Q: The target is a STAS/SEC14 domain-containing protein from Xanthomonadales: MGEASFEVVGDVARFRLTGEQVLESAVQLIADAITRTKEAGLDKLLVDITGIRGIEPPGMSTRLWLMGEWARAGRGHVRTVLVVRREFIDPDRIGVIAGMNSGFISNVFETEPQALDWLLGIRGRDSSKPTSEP

The starting binder is a nanobody: QVQLQESGGGLVQPGGSLRLSCAASGLISDSLLWSWYRQAPGKERELVATTYTGLDFIQYADSVKGRFTISRDNAKNTVSLQMNSLKPEDTAVYYCNLIEFRGPREYNYWGQGTQVTVSS

In silico complex, binder last:
């Protein structure tokens, strides 16, 4: 049985998903978290799924599908970052790039500090597309 | 139940153009990953172009970039491949491939293939 938690810390919504999960329900729970963030008047969401079990790293077609679902949920209003285990990261970041081209500002990292750095950006506010770190 | 109807192949001179089309019937989802593949005699099937309805996503094989354009008509569940500046090495059977997402479930469909021959 998987567990989910949603909380707001400062101006960042945080969603954690742990335990045994099924892909379709995990994707929906994350979409719901995006919607909940938007409804709370926030534009930043950190999703931590490092603790999930029962889902294998998705292939490319599945990554495109789930990015499409999350892009639909946010409608461009919620910058979303995921914290995942390394095996879940596409080294070419095709889904992230496709999402950003469609107005869904997102990224993926192995650690919460990296994810927060990206999510909060450098003060002085970047545009809708983050710059690469040196 | 889902069927793909390919059209537009044929014989053309080098430098010429062809437009391939693939229409799907029987779909229940609008979440569609379209691809064109091709297979020349004695070679493995290769991806030519792909696009997804859920995102602004298009990918091309390096060998066709700048010459081929994939496009889709979502209302008609149709994908097209405009092939310009054709070369003899583009000669192949071209296959339409569709992955339909019904939730996370993938349903994979292949067309029967259409021959494209580029010959002087």
């Amino acid at each position: 049985m998987g567990e989910a938690s949603f909380e707001v810390v400062g101006d960042v919504a945080r969603f954690r998903l742990t335990g045994e999960q099924v892909l379709e329900s995990a994707v929906q729970l994350i979409a719901d978290a995006i919607t909940r963030t938007k409804e709370a008047g926030l534009d930043k969401l950190l999703v931590d799924i490092t603790g999930i079990r029962g889902i294998e790293p998705p292939g490319m077609s599945t990554r495109l599908w789930l990015m499409g679902e999350w892009a639909r949920a946010g409608r461009g209003h919620v910058r979303t970052v995921l914290v995942v285990r390394r095996e879940f990261i596409d080294p070419d970041r095709i889904g992230v790039i496709a999402g950003m081209n469609s107005g869904f500002i997102s990224n993926v990292f192995e650690t919460e500090p990296q994810a927060l750095d990206w999510l909060l950006g450098i003060r002085g506010r970047d545009s809708s597309k983050p710059t690469s770190e040196p | 139940q889902v069927q793909l109807q390919e059209s537009g192949g044929g014989l053309v001179q080098p430098g010429g153009s062809l437009r391939l089309s693939c229409a799907a019937s029987g779909l229940i989802s609008d979440s569609l990953l379209w691809s064109w593949y091709r297979q020349a005699p004695g070679k493995e099937r290769e991806l030519v172009a792909t696009t997804y309805t859920g995102l602004d996503f298009i990918q091309y094989a390096d060998s066709v970039k700048g010459r081929f354009t994939i496009s889709r008509d979502n209302a008609k569940n149709t994908v097209s491949l405009q092939m310009n500046s054709l070369k003899p090495e583009d000669t192949a059977v071209y296959y339409c491939n569709l992955i339909e997402f019904r939730g996370p479930r993938e349903y994979n469909y292949w067309g029967q293939g259409t021959q494209v021959t580029v010959s002087s």

How does it sit on the target?

A: All structures and binding outcomes here are computed, with no measured affinities behind them. Numbering runs sequentially along each chain, not by an antibody scheme.

The nanobody covers a largely helical patch. Its Leu33 in CDR1 and Tyr52, Leu55 and Phe57 in CDR2 gather around target Leu64. In CDR3, Phe101, Gly103 and Pro104 meet target Trp65, while Glu106 hydrogen-bonds to target Ser61 and Thr62.

Q: What does the first step, p.Asp56Val in CDR2, do?

A: It outperforms the start in silico and is carried forward. Like aspartate, valine rests against target Asn101 and Ser102, with a backbone hydrogen bond to Ser102. As the contacts are unchanged, the gain may come from an uncharged side chain being easier to shield from water.

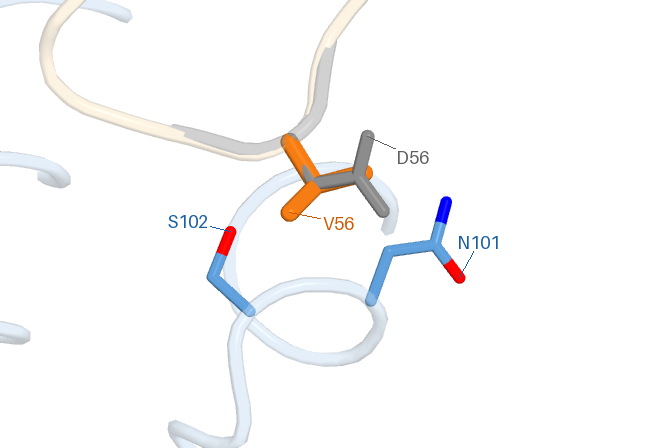
The p.Asp56Val substitution, with the old side chain gray, the new one orange, and target Asn101 and Ser102 blue. In every panel, a dashed line is a polar contact in that particular model; the text follows the consensus of the predictions, so the two can differ.

Q: What about p.Leu55Lys, next door?

A: By the model, it is far less likely to bind than the best design so far. Leucine nestles among target Leu64, Met67, Gly68 and Ala98, whereas the lysine variant cannot be placed reliably. That nonpolar surface probably offers nothing to compensate a buried charge.

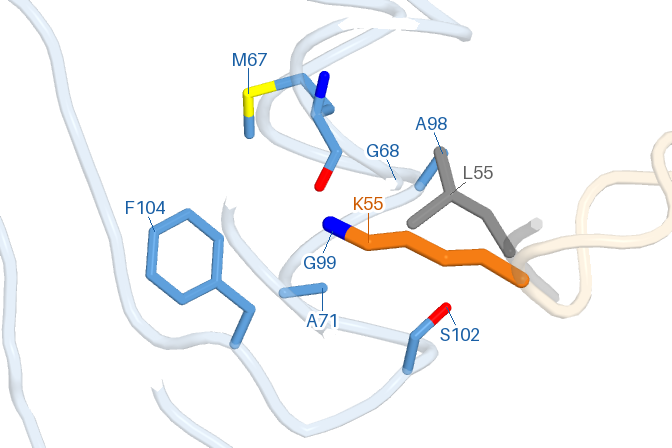
The p.Leu55Lys variant laid onto the earlier pose, near target Met67, Gly68 and Ala98.

Q: And p.Glu106Phe in CDR3?

A: It underperforms badly in silico, and no dependable binding arrangement emerges. A phenyl ring cannot make glutamate's hydrogen bonds to target Ser61 and Thr62, which plausibly removes a polar anchor.

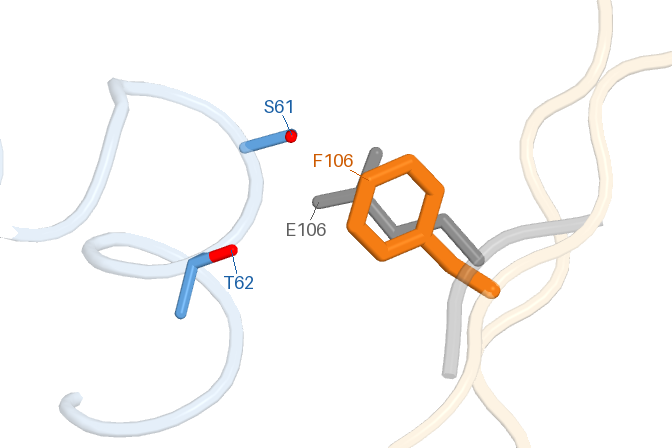
The p.Glu106Phe variant laid onto the earlier pose, beside target Ser61 and Thr62.

Q: How does p.Phe57Val in CDR2 fare?

A: The model makes it much less likely to bind. Phenylalanine spans target Leu64, Ile94 and Ala98, while the valine variant's placement is uncertain. Valine is also hydrophobic, but probably too short to cover this patch.

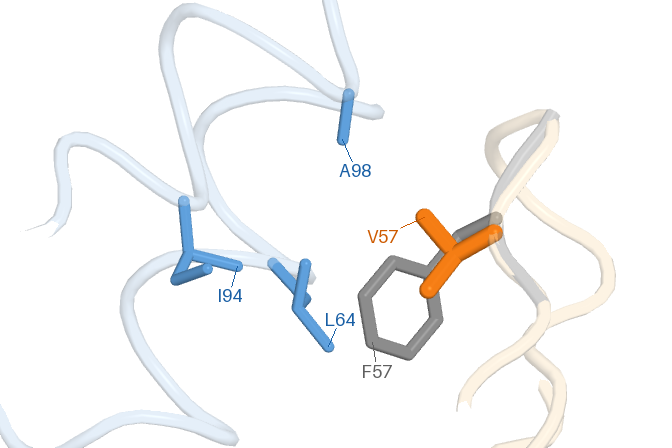
The p.Phe57Val substitution with target Leu64, Ile94 and Ala98.

Q: And p.Phe57Thr at the same position?

A: This step underperforms the best design so far by a wide margin in silico, again without a trustworthy pose. Threonine is about valine's size and adds a hydroxyl. Both results suggest that the nonpolar patch needs the ring's bulk, and Phe57 stays.

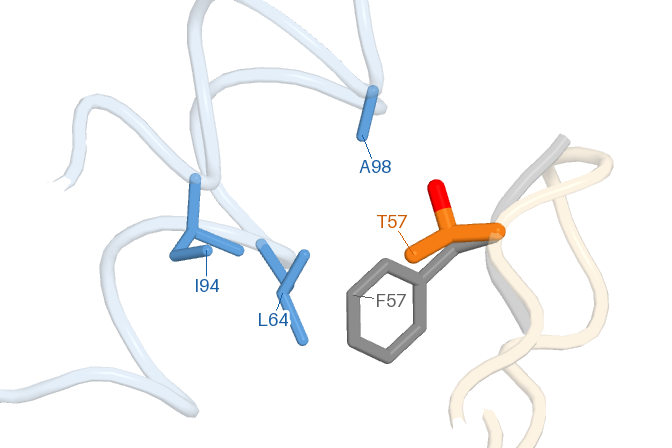
The p.Phe57Thr variant laid onto the earlier pose, with target Leu64, Ile94 and Ala98.

Q: What happens with p.Phe101Tyr in CDR3?

A: Binding becomes far less likely, by the model. Tyrosine keeps phenylalanine's packing against target Ser61 and Trp65 and adds a hydrogen bond to the Ser61 backbone. Those contacts don't explain the drop, though the extra hydroxyl may be hard to accommodate.

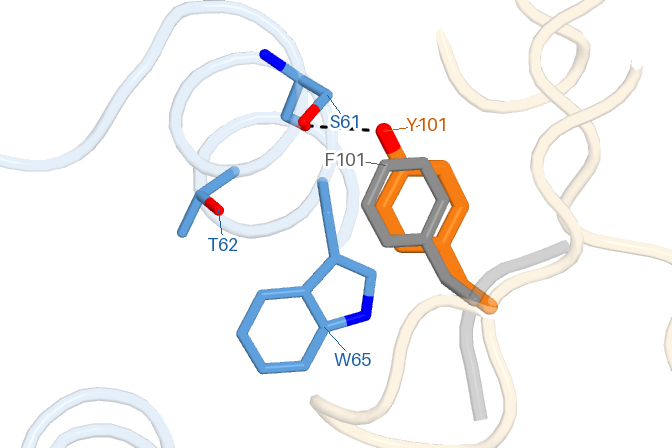
The p.Phe101Tyr substitution with target Ser61, Thr62 and Trp65.

Q: What of p.Gly103Arg in the same loop?

A: In silico, it underperforms heavily. Glycine's backbone hydrogen bond to target Trp65 gives way to a bond from arginine to target Gln28. Binder Pro104 also loses contact with Trp65, and binder Glu106 loses its bond to target Thr62. The loop may need glycine's flexibility or small size to seat its neighbours.

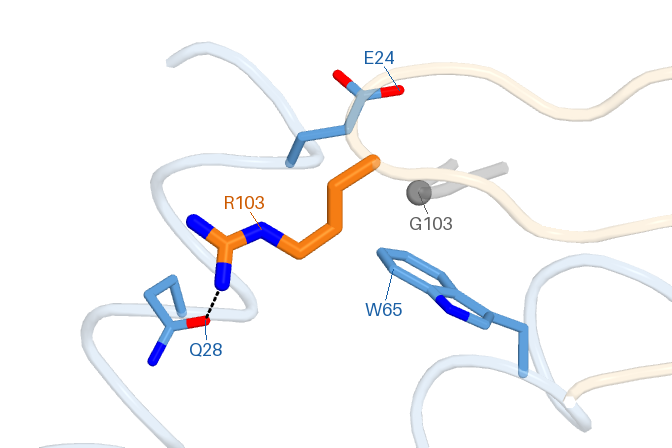
The p.Gly103Arg substitution with target Glu24, Gln28 and Trp65.

Q: And p.Pro104Ala, one residue along?

A: This variant is more likely to bind, by the model, and becomes the best design so far, keeping Val56. Proline touches target Leu23, Glu24 and Trp65, while alanine here touches only the latter two. The contacts alone don't account for the gain, but removing proline's backbone constraint may let the loop settle.

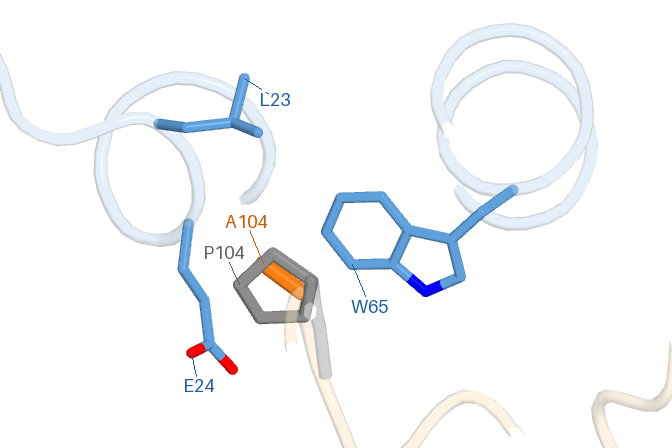
The p.Pro104Ala substitution with target Leu23, Glu24 and Trp65.

Q: How does p.Leu55Ile in CDR2 compare?

A: It underperforms sharply in silico. Isoleucine still meets target Leu64, Met67 and Ala98, but trades Gly68 for Ser102. It branches closer to the backbone than leucine, so this site appears to demand a particular shape as well as nonpolar character.

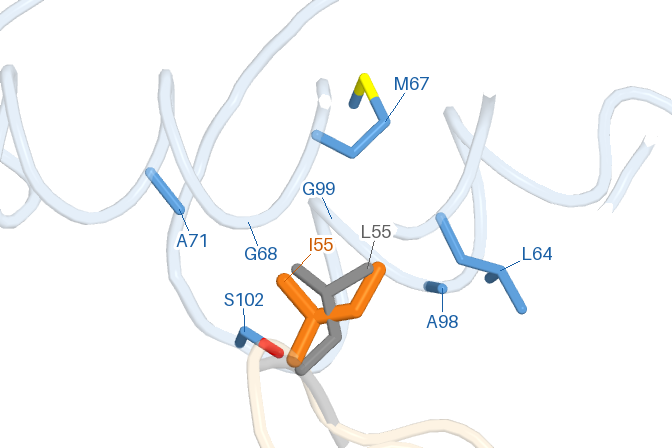
The p.Leu55Ile substitution with target Leu64, Met67, Gly68, Ala98 and Ser102.

Q: What does p.Val56Ser do?

A: The model rates it less likely to bind, so valine stays. Serine retains the backbone hydrogen bond to target Ser102 and the contact with Asn101, but loses the packing against Ser102. With valine ahead of both aspartate and serine, a nonpolar side chain seems preferred even beside these polar residues.

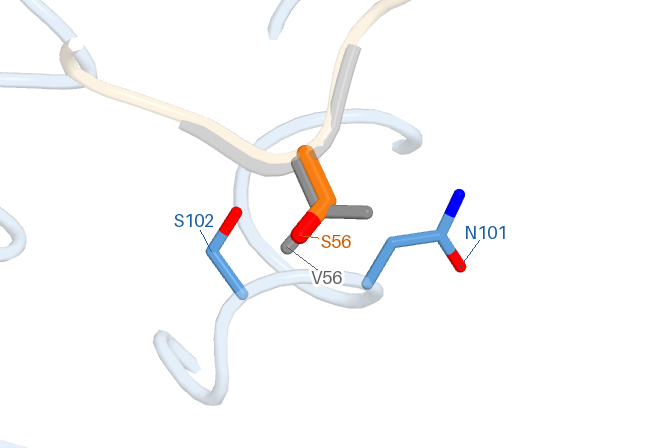
The p.Val56Ser substitution with target Asn101 and Ser102.

Q: And p.Phe101Met in CDR3?

A: It outperforms the best design so far in silico and joins Val56 and Ala104. Methionine lies against target Ser61 and Trp65 as phenylalanine does, and binder Ile99 now reaches Ser61 too. A flexible, slimmer chain may fit here more easily than either aromatic ring.

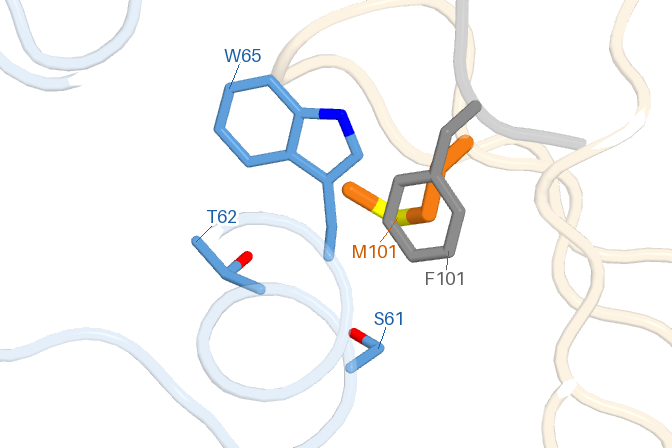
The p.Phe101Met substitution with target Ser61, Thr62 and Trp65.

Q: What comes of p.Gly54Tyr in CDR2?

A: This step underperforms in silico. Glycine only grazes target Gly68, whereas tyrosine leans on target Arg72 and hydrogen-bonds to it. Meanwhile, binder Val56 loses its packing against target Ser102, so the new contact may come at the price of shifting the loop.

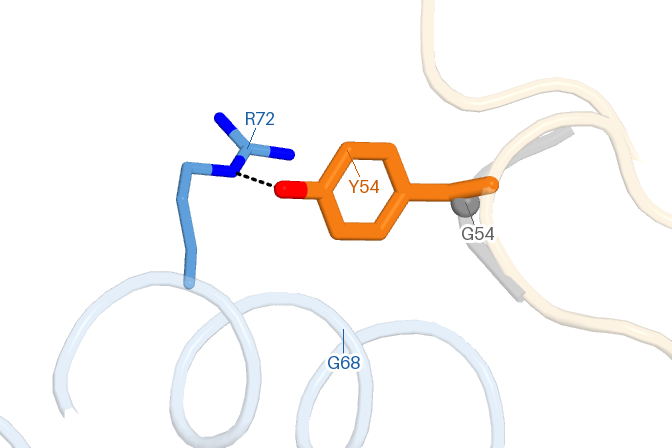
The p.Gly54Tyr substitution with target Gly68 and Arg72.

Q: How about p.Glu106Asp in CDR3?

A: It is much less likely to bind, by the model. Aspartate hydrogen-bonds to target Ser61 and to the backbone of Met60 and Ser61, touching both residues, but glutamate's bond to Thr62 is gone. The charge is the same, so the shorter reach probably matters.

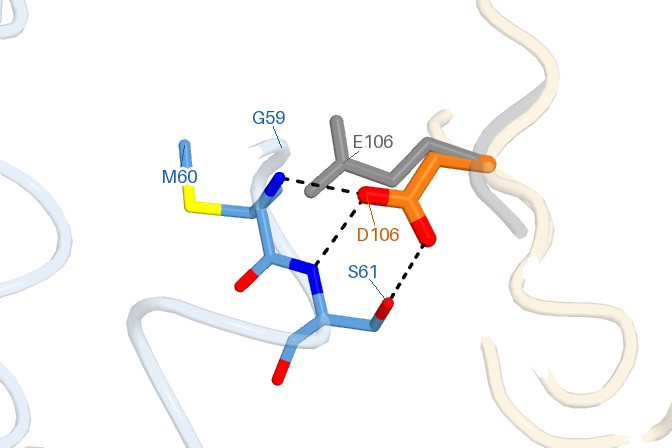
The p.Glu106Asp substitution, with the old binder laid onto the new pose, near target Gly59, Met60 and Ser61.

Q: And p.Glu106Tyr?

A: It greatly underperforms the best design so far in silico, leaving no reliable pose to inspect. Tyrosine can form hydrogen bonds, but its bulky, neutral side chain seems a poor replacement for the carboxylate at target Ser61 and Thr62.

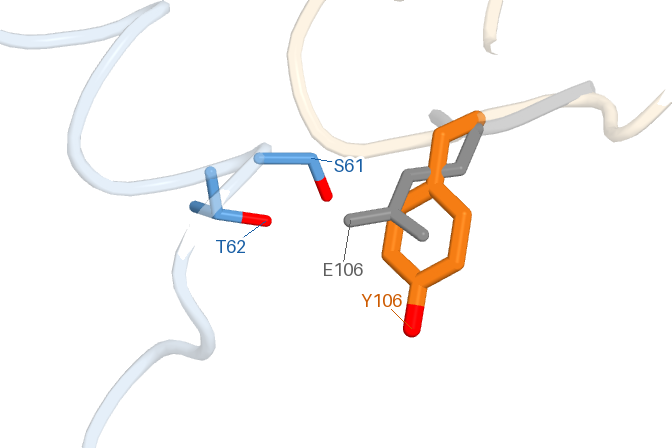
The p.Glu106Tyr variant laid onto the earlier pose, beside target Ser61 and Thr62.

Q: What does p.Ser31Ile in CDR1 do?

A: By the model, binding is less likely, and serine stays. Either residue merely brushes target Trp65. Binder Tyr52 and Glu106 gain hydrogen bonds to the backbone of target Trp65 and Thr62 respectively, but binder Met101 loses target Ser61 and binder Ala104 loses target Leu23, which it reaches in the best design so far. The lost packing may outweigh the added bonds.

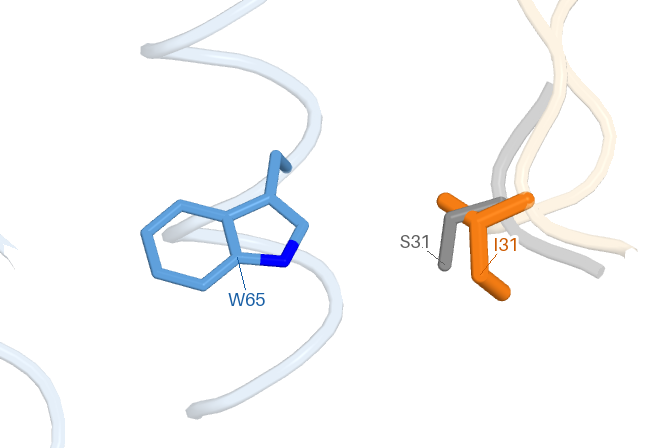
The p.Ser31Ile substitution with target Trp65.

Q: Where does that leave the design?

A: The overall best is p.Asp56Val + p.Phe101Met + p.Pro104Ala, which far outperforms the start in silico and has a confidently predicted interface.

Its sequence is: QVQLQESGGGLVQPGGSLRLSCAASGLISDSLLWSWYRQAPGKERELVATTYTGLVFIQYADSVKGRFTISRDNAKNTVSLQMNSLKPEDTAVYYCNLIEMRGAREYNYWGQGTQVTVSS

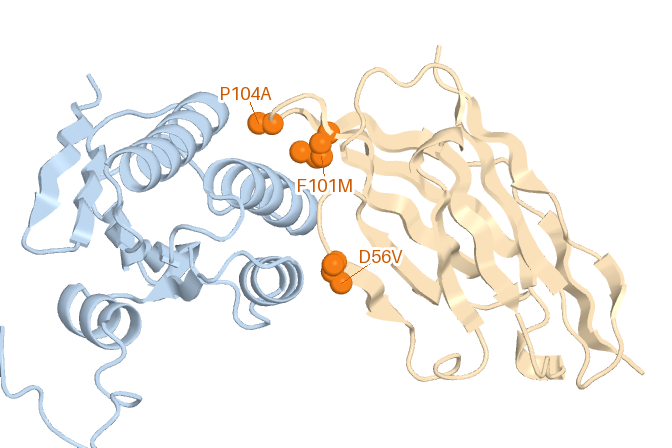
The whole final complex, target pale blue and binder pale orange, with side chains that differ from the start as orange spheres.

Q: What does this target want from a binder?

A: The predictions favor closely fitted nonpolar packing around target Leu64 and Trp65. Binder Leu33 and Tyr52 take part, though neither is varied. In CDR2, the preference is for leucine's shape at 55, valine over a polar residue at 56, and a large hydrophobic ring at 57. In CDR3, it is for flexible methionine at 101, glycine at 103, small alanine at 104, and glutamate at 106, long enough to reach both target Ser61 and Thr62.

They disfavor charge or early branching at binder position 55, small residues at 57, tyrosine at 101, shorter or aromatic replacements at 106, and added bulk at 31, 54 or 103. An extra hydrogen bond is no guarantee of better predicted binding, especially when existing contacts are lost.